The target is 6,7-dimethyl-8-ribityllumazine synthase from Pyrobaculum neutrophilum, an enzyme of riboflavin biosynthesis. The site is a largely helical surface where exposed hydrophobic side chains lie among charged ones.

Target sequence: MVRLALVVAEFNYDITSLMLQKAIEHARFLGAEVTYVVKVPGVYDIPMVLKDVVAKSDVDAVATLGAVIQGATKHDELVAQQAARKILDIAVEVDKPITLGIIGHGANRMQALERVEEYARRAVEAAVKLARRKKLLKDAKYSGATVYVE

The starting design, an 88-residue minibinder: GLEEKLRIFERYKRRILRMIREDMRGYPKGGKKARKQAMEILEAVRNFVLNSPNETPAELRDKLEGLVDNQKELRDEYIEEEERERRQ

This is the structural model for those sequences.
Amino acid sequence: MVRLALVVAEFNYDITSLMLQKAIEHARFLGAEVTYVVKVPGVYDIPMVLKDVVAKSDVDAVATLGAVIQGATKHDELVAQQAARKILDIAVEVDKPITLGIIGHGANRMQALERVEEYARRAVEAAVKLARRKKLLKDAKYSGATVYVE
Amino acid sequence: GLEEKLRIFERYKRRILRMIREDMRGYPKGGKKARKQAMEILEAVRNFVLNSPNETPAELRDKLEGLVDNQKELRDEYIEEEERERRQ
């Protein structure tokens, strides 16, 4: 059973609280257990906790959840891009999957709400599947024929 | 405590739903969408409150004032959507 942590930004609380609900529902559907929900003030604050979250022995994977929407300045656009880039940088440094469920700039509030379910479900599904495949790869042994890890 | 935070939440829930009903009387399609969306959001927010033991009532009020503002923005977007559809 994959043990999943969810790191959720509180900024745009209407959107991200619903993303969290959908993420928890999808994790349950996939047979994963949500062990931690880590609330951070904004999307830019997500990277600050990731190494601490993956260090937990009862976490196999992390999905990150957040939203940056239209009406923001060019600063907010840069914030979303920089946060996503830093999350990916950390994800390749650590030995547990970290996935992105961040609704990006350019969406108005109505459009962001339409994307909530897809973004939350995709991030959770990728985290759970990568954790499972990471375990399979760890146990896999090459014996002269191609091994498919799926 | 938690009972106080839930009383605060219920006041804001009523305020938001009343606002949608009153402000969107002329927009039956947008009003229906806005109310449905608000109910989903409010359920998710209530669960957030239930699972935020370290959040003070004052911090909750600040977040809920922000939620009201976000709901006004959403209301306006649904009104504009319905007005656009009427012009088609």

The binder's second helix lies along target Tyr13, Asp14, Ser17 and Leu18, reaching Leu113 at one end and Lys39 at the other. Its third helix runs from target Glu10 to Arg109 and Met110. All structures and outcomes here come from computer prediction, with nothing measured at the bench. Each design is made from, and compared with, the best so far: the incumbent.

## Design 1: Positions 63, 74 and 81

Lys63→Tyr, Leu74→Tyr and Glu81→Ile, all in helix 3, are together predicted to bind worse. Tyr63 trades a salt bridge with target Glu10 for a hydrogen bond. Tyr74 gains a hydrogen bond to target Asp14, but positions 74 and 81 both let go of target Met110, which may outweigh that gain.

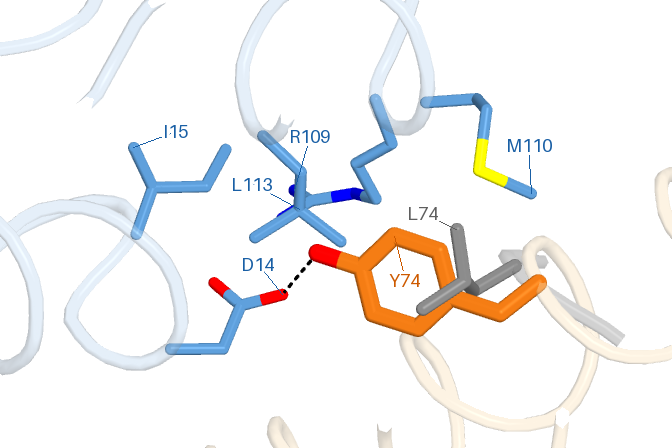
Leu74→Tyr near target Asp14, Arg109, Met110 and Leu113, with the old side chain gray, the new one orange and target residues blue. These views use one predicted model apiece and draw its polar contacts as dashes; some don't hold up in repeat predictions, and the text doesn't count them.

## Design 2: Positions 41, 43 and 74

Ile41→Tyr, Glu43→Gln and Leu74→Ala bring a large predicted loss. Ile41 and Leu74 normally share target Leu113, while Glu43 only grazes target Gln21. The mutant cannot be placed reliably, perhaps because enlarging one hydrophobic residue and shrinking the other spoils their fit.

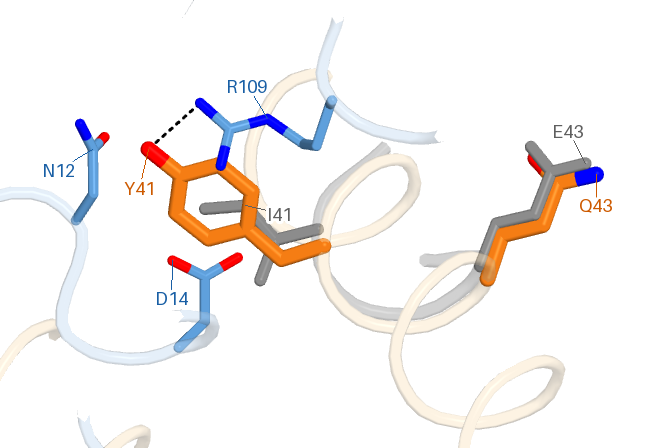
Ile41→Tyr and Glu43→Gln near target Asn12, Asp14 and Arg109, with the old binder overlaid on the new pose.

## Design 3: Position 63

Lys63→His is predicted to bind better and becomes the incumbent. Histidine gives up the salt bridge to target Glu10 but rests against both that residue and target Tyr13. Its compact, polar ring may suit this spot between an acid and an aromatic ring.

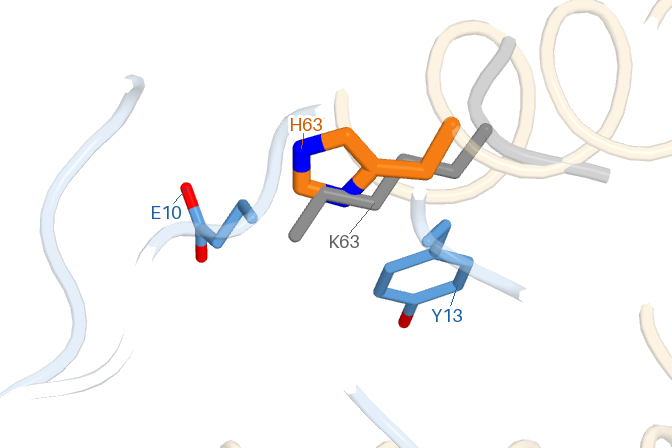
Lys63→His beside target Glu10 and Tyr13.

## Design 4: Position 70

Asn70→Gln is predicted to bind far worse. In helix 3, Asn70 nestles against target Asp14 and Arg109 and hydrogen-bonds to both. Glutamine offers the same amide one carbon farther out, yet leaves the binder's placement uncertain, suggesting little room for extra length.

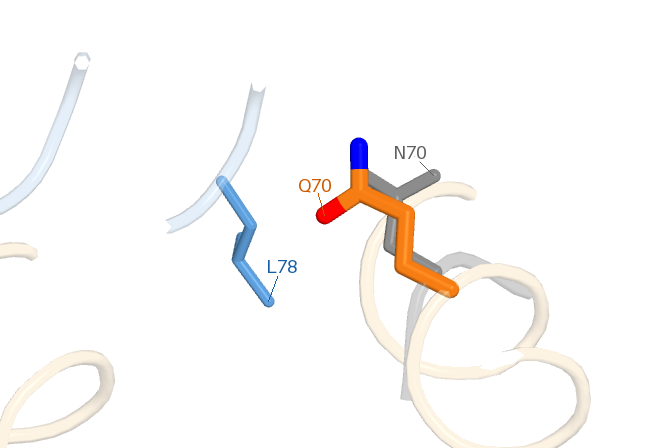
Asn70→Gln near target Leu78, with the old binder overlaid on the new pose.

## Design 5: Positions 64, 70 and 71

A large predicted loss follows Leu64→Ile, Asn70→Lys and Gln71→Arg. In the incumbent, Leu64 just brushes target Tyr13, as Gln71 does target Asp14. No dependable complex emerges to explain the result, though two new positive charges near target Arg109 could be unfavorable.

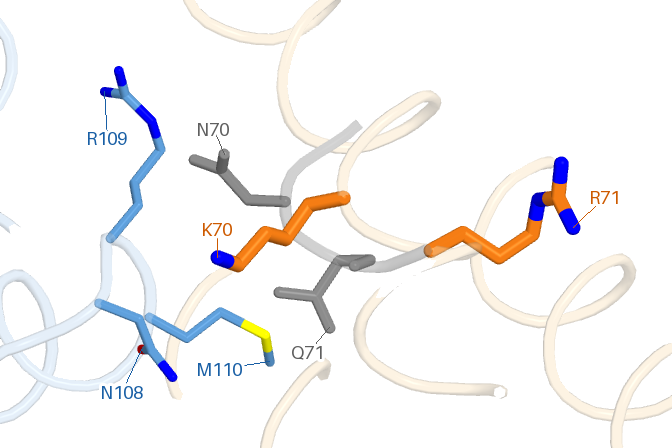
Asn70→Lys and Gln71→Arg near target Asn108, Arg109 and Met110, with the old binder superimposed on the new pose.

## Design 6: Positions 41, 44 and 60

With Ile41→His, Ala44→Gln and Leu60→Phe, predicted binding is far worse. Ile41 and Ala44 both lie against target Leu18 in the incumbent, while Leu60 skims target Tyr13. The new arrangement is too uncertain to read, but polar replacements may suit that leucine poorly.

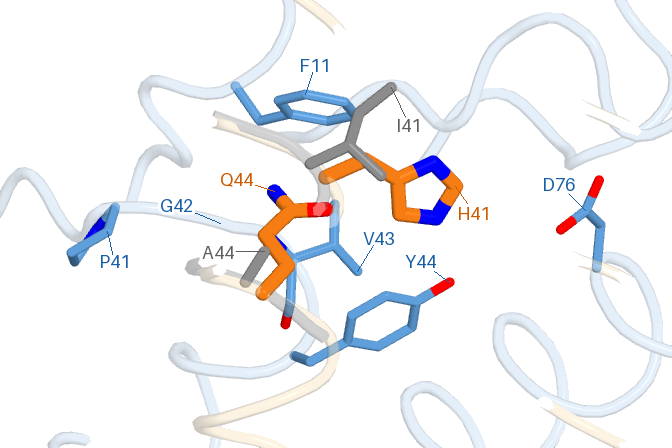
Ala44→Gln and Ile41→His near target Phe11, Pro41 and Tyr44, with the old binder overlaid on the new pose.

## Design 7: Position 70

Asn70→Glu produces a large predicted loss. Asparagine's hydrogen bonds to target Asp14 and Arg109 give way to an unresolved interface. Glutamate might repel the aspartate, but neutral glutamine also fares badly, so length is the simpler shared explanation.

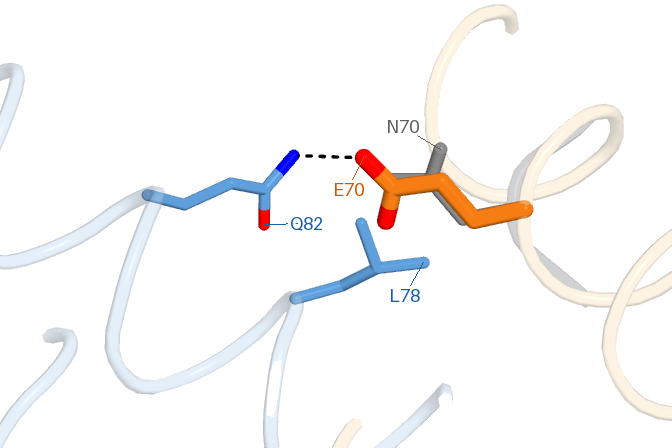
Asn70→Glu near target Leu78 and Gln82, with the old binder superimposed on the new pose.

## Design 8: Positions 48, 55 and 63

Phe48→Asp, Glu55→Thr and His63→Lys give a predicted gain, and all three carry forward. In helix 2, Phe48 spreads across target Glu10, Tyr13, Ser17, Leu20 and Lys39. The smaller Asp48 instead hydrogen-bonds to target Tyr13 and forms a salt bridge with target Lys39.

Thr55 removes a negative charge from a loop near target Glu10, and Lys63 restores its salt bridge to that residue, although it also sits near the positive target Lys39. Better overall charge matching is a plausible cause, but no single mutation can take the credit. Binder Asn70 also swaps its earlier hydrogen bonds for one to the backbone of target Asp14, so those particular bonds appear dispensable.

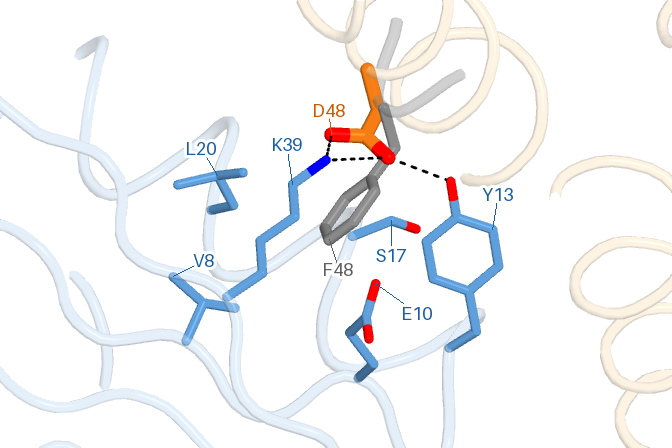
Phe48→Asp among target Glu10, Tyr13, Ser17, Leu20 and Lys39.

## Design 9: Positions 41, 45 and 73

The combination of Ile41→Gln, Val45→Leu and Glu73→Asp is predicted to bind far worse. The original residues touch target Leu113, Tyr13 and Arg109, respectively, the last through a salt bridge. Without a trustworthy new pose, disturbed packing and an acid too short to reach remain guesses.

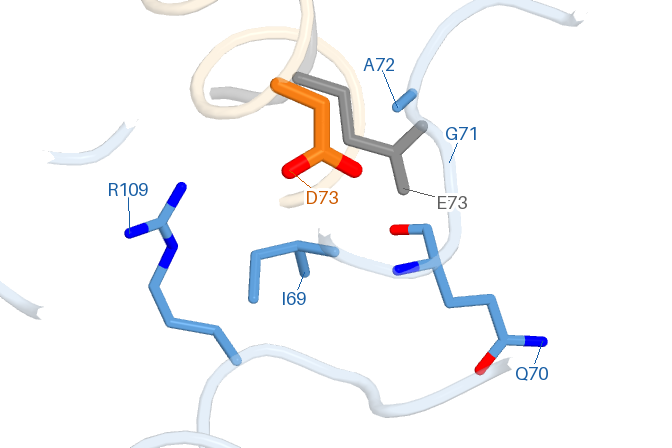
Glu73→Asp near target Ile69 and Arg109, with the old binder overlaid on the new pose.

## Design 10: Positions 52, 63 and 81

Ser52→Asp, Lys63→Phe and Glu81→His lead to a large predicted loss. Phe63 still meets target Tyr13, and His81 still meets target Met110. However, loop residue 52 loses its hydrogen bond to target Lys39, position 63 loses its salt bridge to target Glu10, and helix 2 parts from target Leu113. Any of these could contribute.

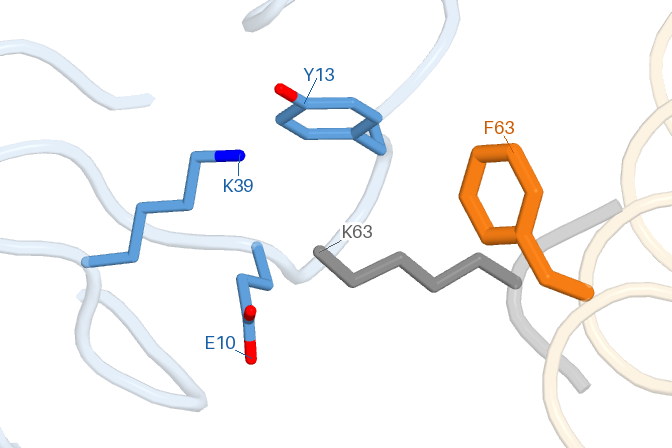
Lys63→Phe beside target Glu10, Tyr13 and Lys39.

## Design 11: Position 49

Val49→Ile leaves predicted binding essentially unchanged, and the incumbent stays. Neither side chain makes lasting contact with the target, which probably explains why this helix 2 position tolerates an extra carbon.

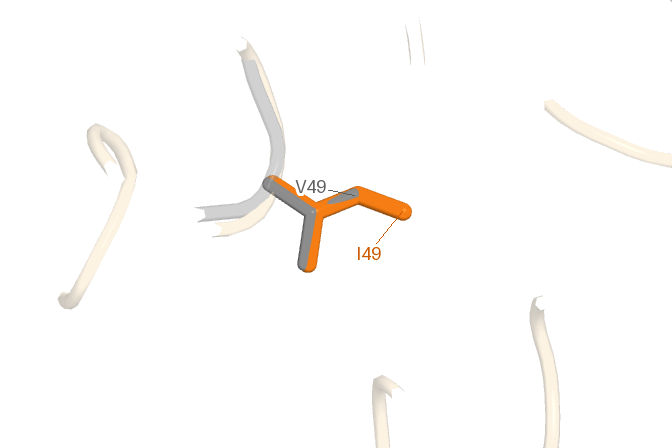
Val49→Ile, with no target residue close enough to draw.

## Design 12: Positions 44, 45 and 52

Predicted binding is far worse after Ala44→Asn, Val45→Ser and Ser52→Trp. Asn44 adds hydrogen bonding to target Ser17, and Trp52 reaches target Tyr13, but Ser45 hardly touches that ring. The binder also loses its hydrogen bonds from positions 52 and 47 to target Lys39 and Gln21, along with helix 2's packing against target Leu113. The new contacts apparently cannot compensate.

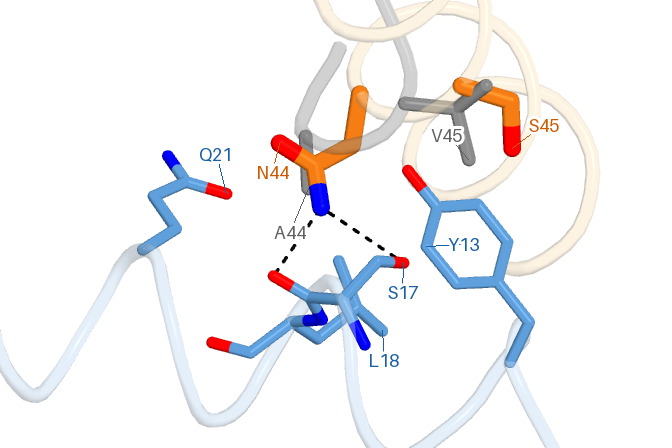
Ala44→Asn and Val45→Ser beside target Tyr13, Ser17, Leu18 and Gln21.

## Design 13: Positions 37, 58 and 61

Gln37→Met, Ala58→Glu and Arg61→Tyr yield a slight predicted gain, making this the incumbent. Like the glutamine it replaces in helix 2, Met37 leans on target Leu113, and may be a better hydrophobic partner for it. Positions 58 and 61 have no persistent target contact before or after, but their contribution cannot be excluded.

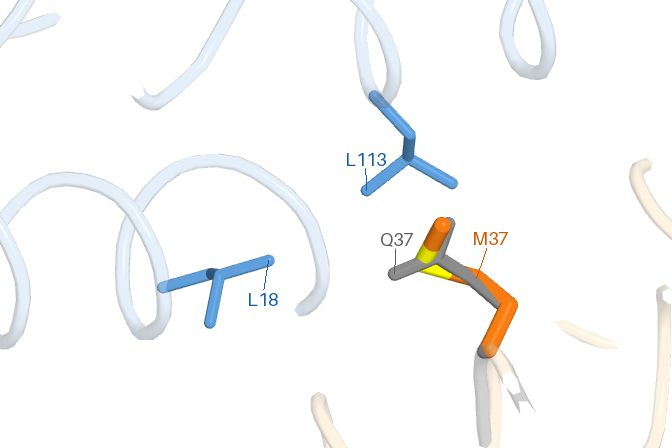
Gln37→Met near target Leu18 and Leu113.

## Design 14: Positions 63, 74 and 78

Lys63→Trp, Leu74→Met and Tyr78→Leu cause a large predicted loss. Trp63 lies against target Glu10 and Tyr13 without a salt bridge. Met74 keeps target Leu113 but loses Arg109 and Met110, while Leu78 retains contact with that methionine. Thinner packing around position 74 may matter, despite a new salt bridge from binder Lys33 to target Glu114.

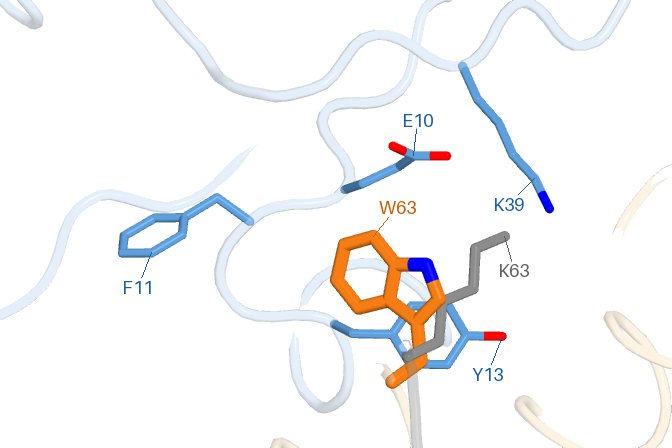
Lys63→Trp among target Glu10, Phe11, Tyr13 and Lys39.

## Design 15: Positions 47, 63 and 74

The design carrying Asn47→Leu, Lys63→Asp and Leu74→Met is predicted to bind worse. Leu47 touches target Gln21 but cannot replace asparagine's hydrogen bond. Asp63 forfeits the salt bridge to target Glu10, and Met74 again loses target Met110. The three effects cannot be separated.

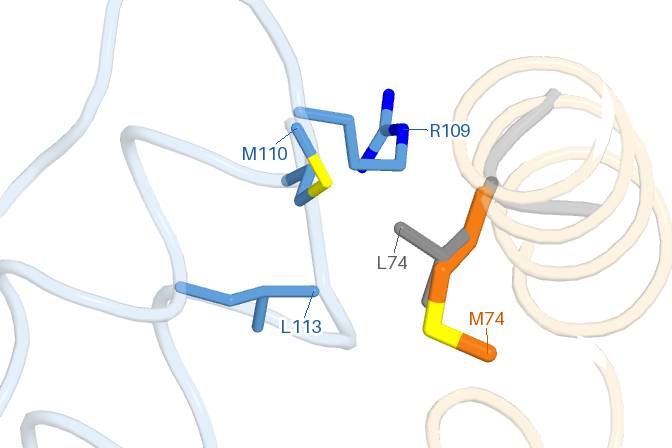
Leu74→Met beside target Arg109, Met110 and Leu113.

## What this target wants

Design 13 is the overall best, with a confidently modelled interface and far better predicted binding than the start. It carries Gln37→Met, Phe48→Asp, Glu55→Thr, Ala58→Glu and Arg61→Tyr, with position 63 back at lysine.

Final sequence: GLEEKLRIFERYKRRILRMIREDMRGYPKGGKKARKMAMEILEAVRNDVLNSPNTTPEELYDKLEGLVDNQKELRDEYIEEEERERRQ

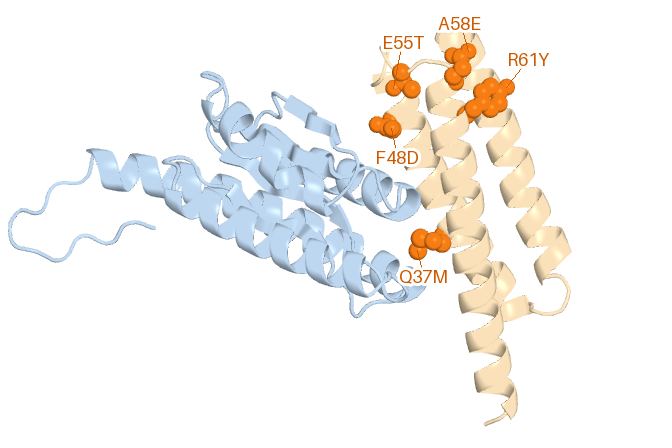
The final complex, with the target pale blue, the binder pale orange and side chains that differ from the start as orange spheres.

The predictions favor hydrophobic cover for target Leu113 and Met110, supplied by binder Met37, Ile41, Leu74 and Tyr78, with compact Ala44 and Val45 against target Leu18 and Tyr13. Every design that changes binder position 41, 44, 45 or 74 is a predicted loss, though always alongside other mutations.

Around that packing, they favor complementary polar partners: Asp48 and Ser52 for target Lys39, Asn47 for target Gln21, and Glu73 for target Arg109. Near target Glu10, the best design has a neutral residue at 55 and lysine at 63, although histidine beats lysine in the starting background.

The clearest thing to avoid is lengthening binder Asn70, where glutamine or glutamate alone brings a large predicted loss. Between target Asp14 and Arg109, the predictions favor the short, neutral amide.